Target, SH3 domain-binding glutamic acid-rich-like protein: MVIKVYIATSSGSTSIKKQQQDVMGFLAANKIEFEECDIAANESNRKWMRENIPEESRPTTGNPLPPQIFNETTYCGNYEAFFDAREDNAVYAFLGLTAPPGSKEAEALAKKSQQ

Starting minibinder: SNDTPEERRAVRKELIKEGEEIAKEFIKKLKEEAGELKELAEKKIQEIREALERMKEALKSLPIKEMRIAVLNFRLDAELALADLRKANQ

Co-folded model of the target and the binder:
């Protein structure tokens, strides 16, 4: 299982750069293996990302903004969805992964199951 | 919401100007960096012009927050067009 983060490494937008770093920094800090898929340097990554985001998750106008997060080929979500998942201690579930023992997410799941 | 017609109109004018400046910047770069790939550069320039017009049209009906997102989408499209030309020139 490899998490794939679609990014634009050459973007001049401060907000896009910050969001990309926020996602990748979180994954790295939690030792979650991931691959960067650059949509600026690789046309195939750009085309694939745009074709594989579910219709209901596409923007009303224009093309989807990076970062976009997949587990292999399964869409996880955009930055806003990632941010919401992190606020809810549900990032592993958002990624389609099992929360590691001792994590905040694993503890939250354990407490819910005791009820 | 605080999105009055006057506020929306003022923000829309500002963002149209920003979009036009973005388009000008990237069209200039595409022309300067075209080299032997003039047809590709002109294709990318036309794509940027069309994307700008779509963005301007979208701004007429979007909330202010989404107007700002539409400009970000347009800027990225322009950046990717230039990246495509630069890669083809390698």
């Amino acid at each position: 299982m490899v998490i794939k983060v679609y990014i634009a490494t050459s973007s001049g937008s401060t907000s896009i750069k910050k969001q990309q770093q926020d996602v990748m920094g979180f994954l790295a800090a939690n030792k979650i293996e991931f691959e960067e898929c650059d949509i600026a340097a690789n046309e195939s990554n750009r085309k694939w990302m745009r074709e594989n985001i579910p219709e209901e998750s596409r923007p009303t106008t224009g093309n989807p903004l990076p970062p976009q997060i997949f587990n292999e080929t399964t869409y996880c979500g955009n930055y806003e969805a990632f941010f919401d998942a992190r606020e809810d201690n549900a990032v592993y579930a958002f990624l389609g992964l099992t929360a590691p023992p001792g994590s905040k997410e694993a503890e939250a799941l354990a407490k819910k199951s005791q009820q | 919401s605080n999105d009055t017609p006057e506020e929306r109109r003022a923000v829309r004018k500002e963002l149209i100007k920003e979009g036009e400046e973005i388009a000008k910047e990237f069209i200039k770069k595409l022309k300067e960096e075209a080299g032997e790939l003039k047809e590709l550069a002109e294709k990318k320039i036309q794509e940027i012009r069309e994307a700008l017009e779509r963005m301007k049209e979208a701004l007429k009906s979007l909330p202010i927050k989404e107007m700002r997102i539409a400009v970000l989408n347009f800027r990225l499209d322009a950046e990717l067009a230039l990246a495509d030309l630069r890669k083809a020139n390698q």

All structures and binding outcomes here are computed predictions, not measurements.

## Trial 1

Q: The starting design is the first baseline. What happens with L62N, in a binder loop, and K87S, in helix 3?

A: The pair is predicted to be harmless but no help, so the baseline stays. Binder Ser87 loses the hydrogen bond that lysine makes to the backbone of target Ala41, and position 62 stops grazing target Thr61. Binder Ala58 also leaves Thr61, and binder Asp77 loses its salt bridge to target Arg50. The contacts do not explain why these losses cost so little.

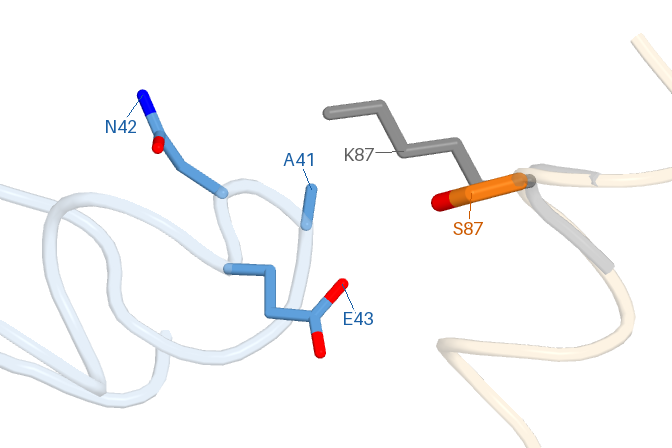
K87S near target Ala41, Asn42 and Glu43, with the old side chain gray, the new one orange and target residues blue. In every panel, a dashed line is a polar contact in that particular model; the text counts only contacts that most of the models share.

## Trial 2

Q: How does the loop edit L62A fare with E79D in helix 3?

A: It ranks worse. Binder Asp79 keeps the hydrogen bond to the backbone of target Gly12 but, one carbon shorter, no longer rests against target Ser11. The loop's faint contact with target Thr61 disappears, and binder Lys44 comes near the similarly positive target Arg46. Either edit could be responsible.

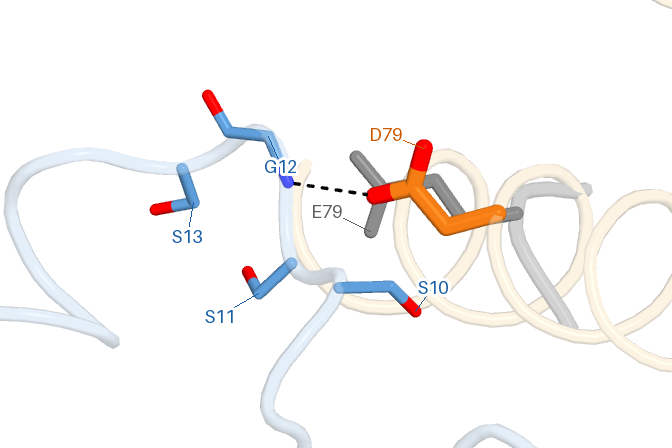
E79D beside target Ser10, Ser11, Gly12 and Ser13.

## Trial 3

Q: What does L72E do in helix 3?

A: It comes out behind in the prediction. Binder Leu72 only brushes target Ser13, Ser15 and Leu65, yet the glutamate variant cannot be placed reliably. A charge may be unwelcome beside the target's nonpolar leucine.

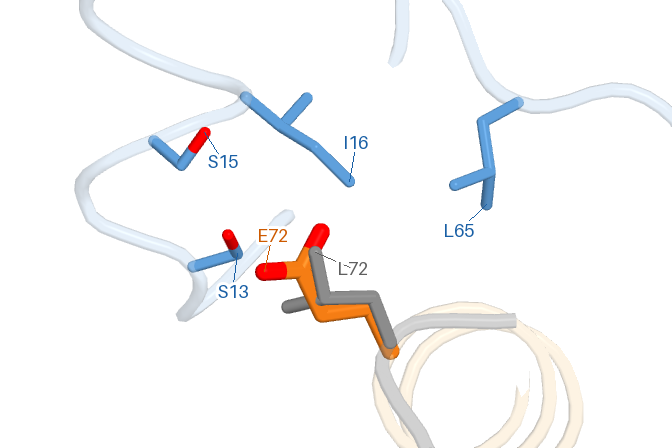
L72E with target Ser13, Ser15, Ile16 and Leu65.

## Trial 4

Q: What about the same substitution further along the helix, L80E?

A: This edit is predicted to destabilize the complex greatly. Binder Leu80 lies against target Ala40 and Arg46, and no dependable arrangement emerges with glutamate. Although an acid could pair with arginine, this site probably needs nonpolar packing, and burying a charge is costly.

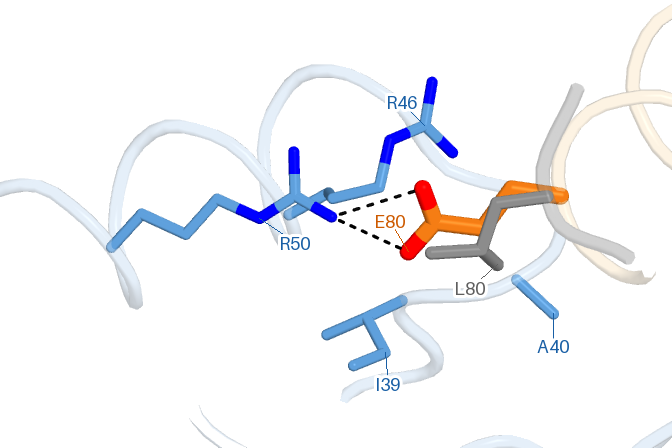
L80E among target Ile39, Ala40, Arg46 and Arg50.

## Trial 5

Q: How do L80D and A83Y, about a helical turn apart, fare together?

A: They rank far worse. In the baseline, binder Leu80 covers target Ala40 and Arg46, while binder Ala83 just reaches Ala40. The variant's placement is uncertain. Aspartate may spoil the packing, or tyrosine may crowd its neighbors, and the two effects cannot be separated.

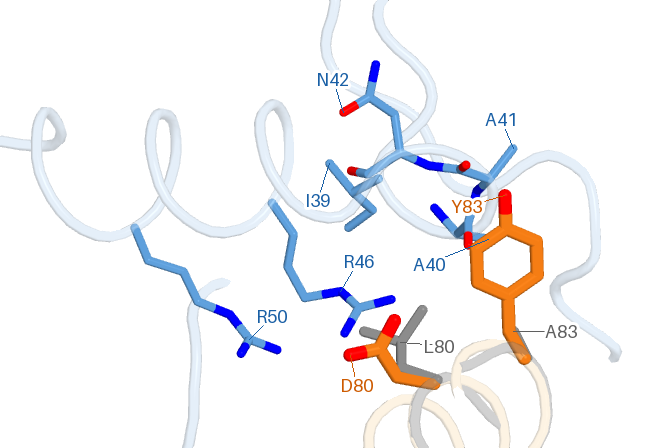
L80D and A83Y overlaid on the earlier design's pose, near target Ala40, Ala41 and Arg46.

## Trial 6

Q: What follows from N73D in helix 3?

A: It is predicted to be very harmful. Binder Asn73 hydrogen-bonds to the backbone of target Asn63, and the variant finds no convincing fit. Aspartate has nearly the same shape but is charged and lacks the amide's hydrogen-bond donor, which suggests that shape alone is insufficient here.

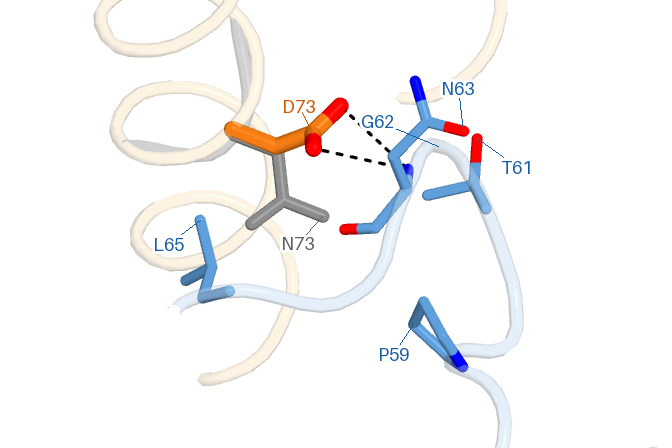
N73D beside target Thr61, Gly62, Asn63 and Leu65.

## Trial 7

Q: What happens when Q46E in helix 2 accompanies D77E in helix 3?

A: The pair comes out ahead in the prediction, and both edits enter the baseline. Binder position 46 has no lasting target contact before or after. Binder Glu77 keeps aspartate's salt bridge to target Arg50 and hydrogen bond to target Asn63. Its extra reach may ease their geometry, though this trial alone cannot credit either edit.

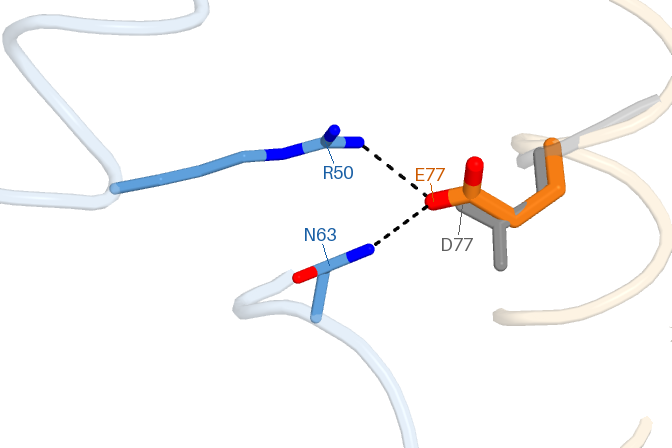
D77E with target Arg50 and Asn63.

## Trial 8

Q: How does helix 3 respond to L72F with L80Q?

A: The design falls far behind in the prediction. Binder Leu72 skims target Ser13, Ser15 and Leu65, and binder Leu80 presses on target Ala40 and Arg46. The new contacts cannot be read with confidence. Added bulk at 72, added polarity at 80, or both could be the cause.

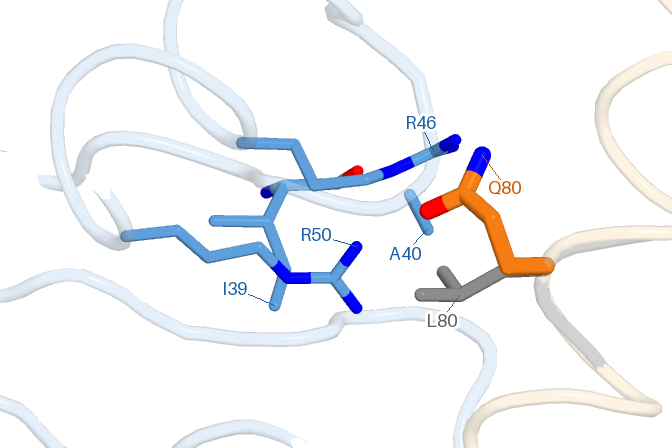
L80Q overlaid on the earlier design's pose, with target Ile39, Ala40, Arg46 and Arg50.

## Trial 9

Q: What is the effect of N73T, an exchange between neutral polar residues?

A: It ranks far worse. In this baseline, binder Asn73 sits against target Gly62 as well as bonding to the backbone of target Asn63. Threonine leaves the binding mode unresolved. Its shorter, branched side chain may be unable to put a polar group where the amide sits.

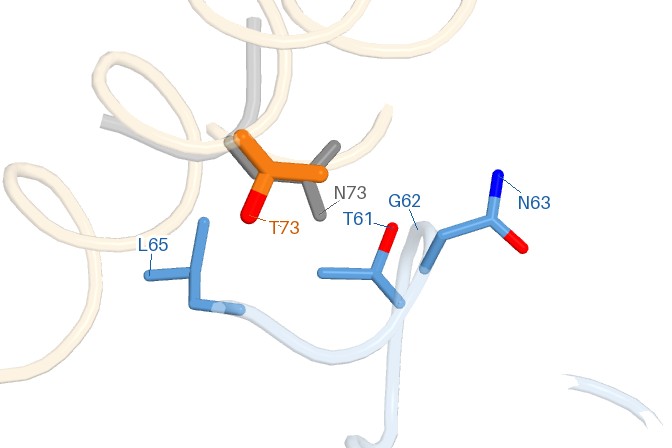
N73T near target Thr61, Gly62, Asn63 and Leu65.

## Trial 10

Q: How does E77R in helix 3 compare with the baseline?

A: A large destabilization of the complex is predicted. Binder Glu77 pairs with target Arg50 and hydrogen-bonds to target Asn63. The variant has no trustworthy placement, plausibly because two positive charges would now face each other.

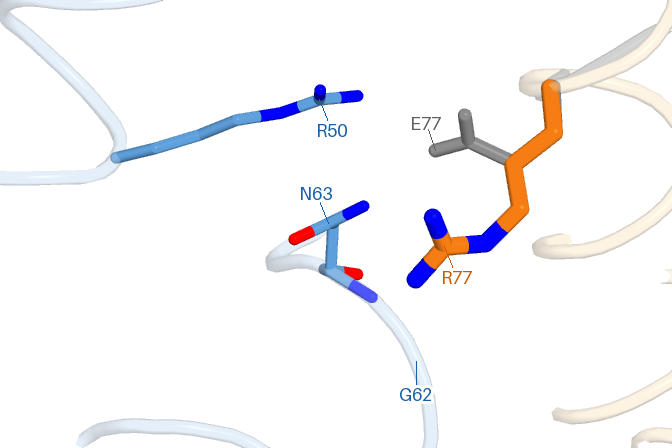
E77R overlaid on the earlier design's pose, with target Arg50, Gly62 and Asn63.

## Trial 11

Q: What does L80Y do in helix 3?

A: It is predicted to stabilize the complex and joins the baseline. Binder Tyr80 retains leucine's packing against target Ala40 and Arg46 and extends it to target Ile39. The broad ring probably covers this patch more fully. Elsewhere, binder Leu72 gains contact with target Ile16, and binder Lys44 forms a salt bridge with target Glu43, while also nearing the positive target Arg46.

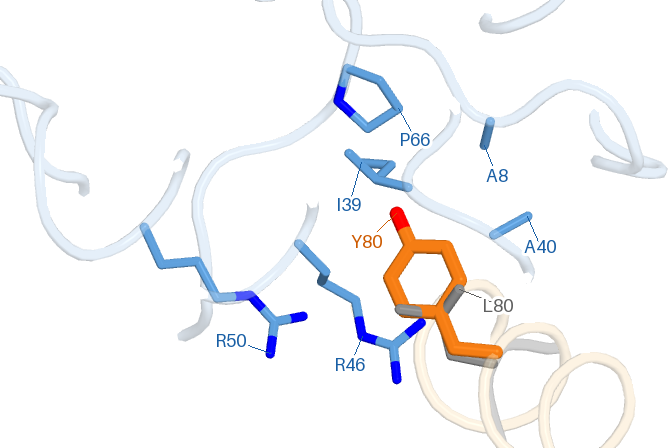
L80Y among target Ala8, Ile39, Ala40, Arg46, Arg50 and Pro66.

## Trial 12

Q: What comes of combining N73S and L76P in helix 3?

A: Together they are predicted to be very harmful. Binder Asn73 engages target Gly62 and Asn63, while binder Leu76 nestles against target Ile16, Leu65 and Pro66. No reliable complex emerges for the variant. Serine may be too short for the hydrogen bond, and proline may distort the helix, but neither edit is tested alone.

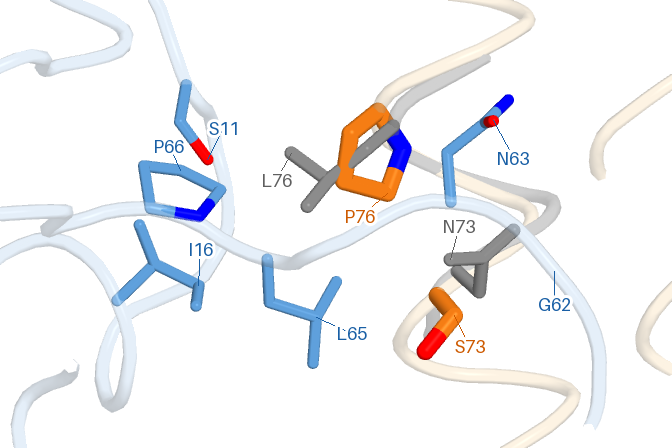
N73S and L76P overlaid on the earlier design's pose, near target Ile16, Asn63, Leu65 and Pro66.

## Trial 13

Q: Where do L72E and E77F leave the design?

A: It lands far behind in the prediction. Binder Leu72 now lies against target Ile16 and Leu65, a nonpolar surface unlikely to suit an acid. Phenylalanine cannot reproduce binder Glu77's salt bridge to target Arg50. Both edits may contribute, although the variant's own contacts are uncertain.

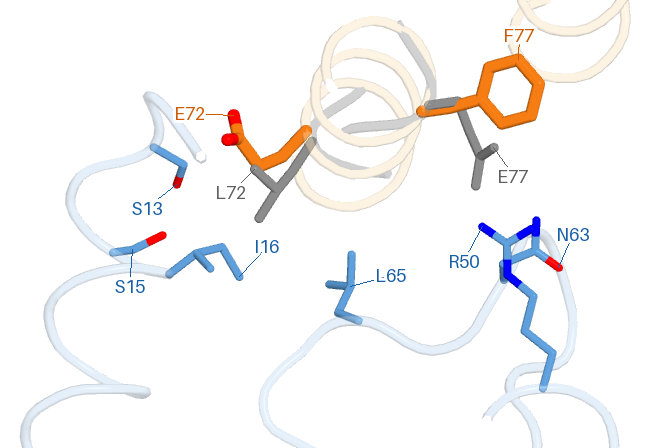
L72E and E77F overlaid on the earlier design's pose, near target Ile16, Arg50, Asn63 and Leu65.

## Trial 14

Q: What happens when E77D restores the starting residue at that position?

A: The design ranks worse. Both acids form a salt bridge with target Arg50 and a hydrogen bond with target Asn63, so the partners alone do not explain the difference. This single edit does isolate a preference for glutamate, perhaps because it reaches them with less strain.

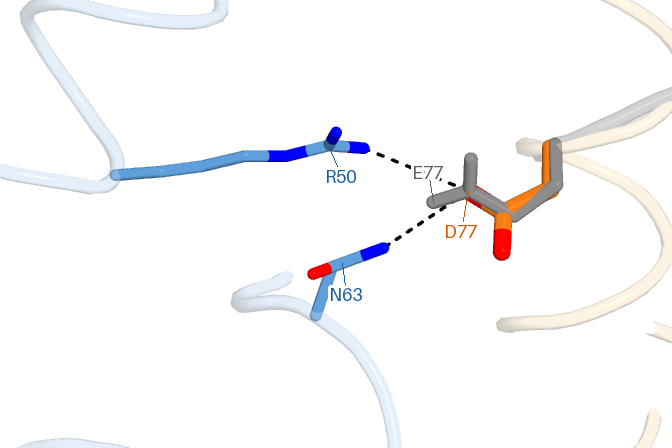
E77D beside target Arg50 and Asn63.

## Trial 15

Q: How do M67Q and Y80V, both in helix 3, fare?

A: They are predicted to destabilize the complex severely. Binder Met67 has no persistent target contact, whereas binder Tyr80 spans target Ile39, Ala40 and Arg46. The variant cannot be positioned with confidence. Valine's small size is the likelier cause, though an effect of M67Q is not excluded.

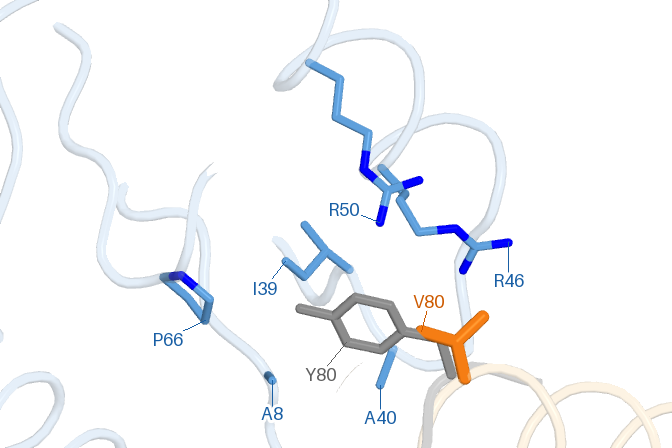
Y80V among target Ile39, Ala40, Arg46 and their neighbors.

## Trial 16

Q: What does E77D do alongside N89Q, near the binder's end?

A: The pair is predicted to be harmful. Binder Asp77 still reaches target Arg50 and Asn63, and neither residue at binder position 89 steadily touches the target. Binder Asp84 loses its packing against target Glu43. The result resembles E77D alone, with no sign that N89Q compensates.

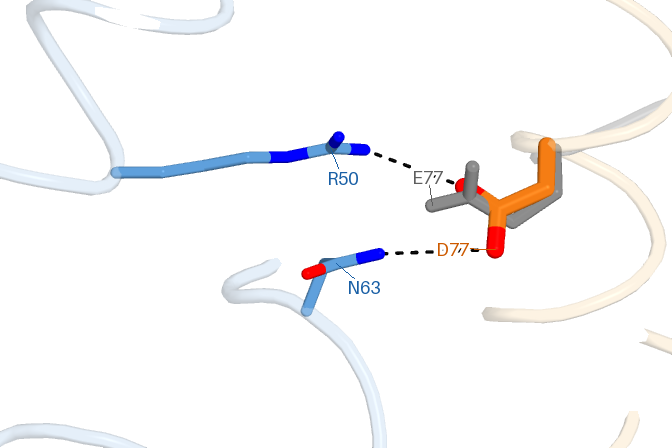
E77D with target Arg50 and Asn63.

## Trial 17

Q: What is the result of Y80M on its own?

A: It ranks far worse. Binder Met80 keeps contact with target Ala40 and Arg46 but misses target Ile39, and binder Leu76 comes away from target Ile16 and Leu65. Binder Lys44 is no longer near the like charge of Arg46, which evidently does not compensate. Since leucine also misses Ile39, methionine's flexibility or shape may matter too.

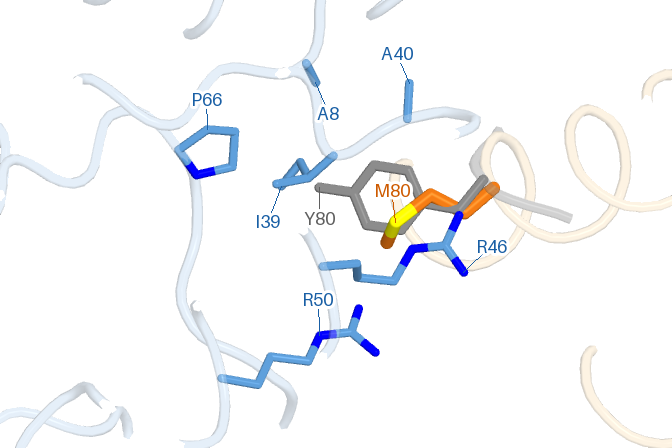
Y80M among target Ala8, Ile39, Ala40, Arg46, Arg50 and Pro66.

## Trial 18

Q: How does N73I fare with D84Q, further along helix 3?

A: The combination comes out far behind in the prediction. Isoleucine cannot make binder Asn73's side-chain hydrogen bond to target Asn63. Replacing binder Asp84 removes a negative charge near target Glu43, but also the salt bridge to target Arg46. With no clear structure and two edits, the role of D84Q remains open.

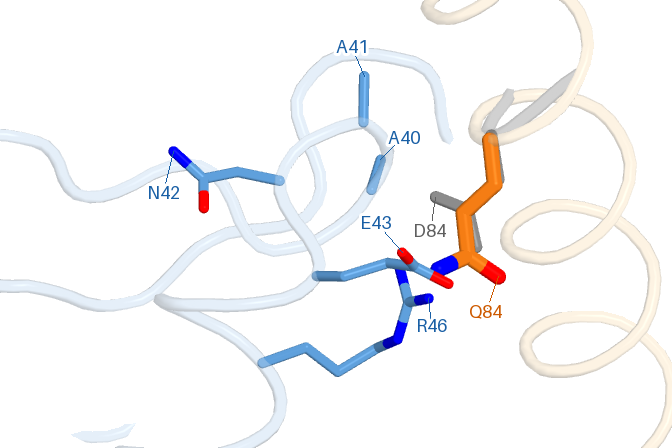
D84Q overlaid on the earlier design's pose, near target Ala41, Glu43 and Arg46.

## Trial 19

Q: What happens when the loop edit P63S accompanies E77D?

A: The design ranks worse. Neither proline nor serine at binder position 63 holds a target contact, and binder Asp77 keeps its links to target Arg50 and Asn63. Binder Asn73 gains packing against that same asparagine, yet the outcome is in line with E77D alone.

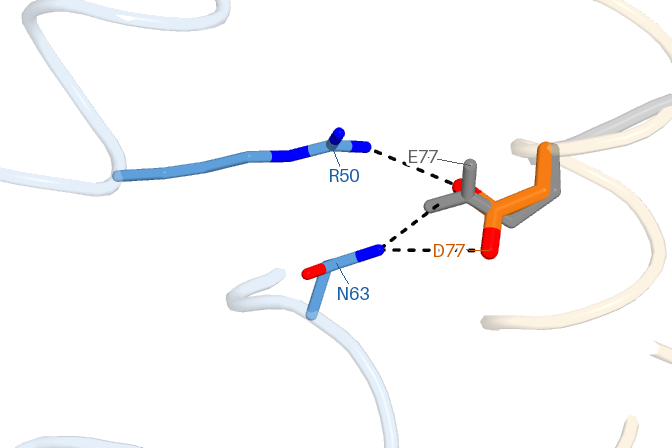
E77D next to target Arg50 and Asn63.

## The resulting design

The best design carries Q46E, D77E and L80Y. It ranks far better than the start, and its interface is predicted with confidence.

Final sequence: SNDTPEERRAVRKELIKEGEEIAKEFIKKLKEEAGELKELAEKKIEEIREALERMKEALKSLPIKEMRIAVLNFRLEAEYALADLRKANQ

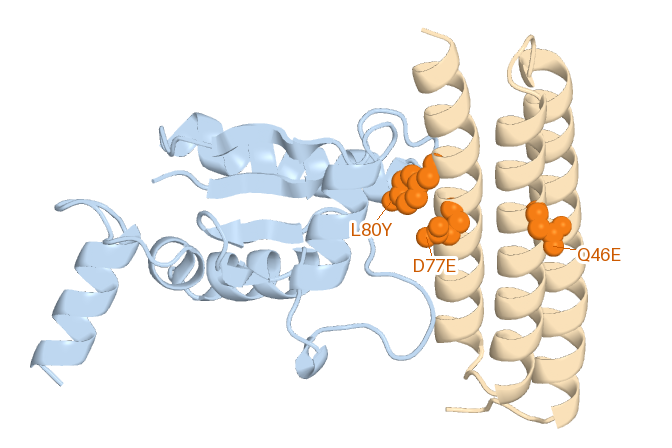
The final complex, with the target pale blue, the binder pale orange and side chains that differ from the start as orange spheres.

## What this target wants

The predictions favor an interface carried by binder helix 3, with a nonpolar center. Tyrosine is the best residue tried at 80, where it covers target Ile39, Ala40 and Arg46. Binder Leu72 and Leu76 meet target Ile16 and Leu65, with Leu76 also reaching target Pro66.

Around this center, they favor binder Asn73 for the backbone of target Asn63, and glutamate over aspartate at 77 for target Arg50. Binder Glu79 meets target Ser11 and Gly12, and binder Asp84 pairs with target Arg46, though neither is tested alone. Binder Leu62 and Lys87 appear more tolerant.

In the binder, the predictions argue against glutamate at 72, aspartate or threonine at 73, arginine at 77, and glutamate or methionine at 80. Proline at 76 and aspartate, glutamine or valine at 80 also look unfavorable, though that evidence comes only from paired edits.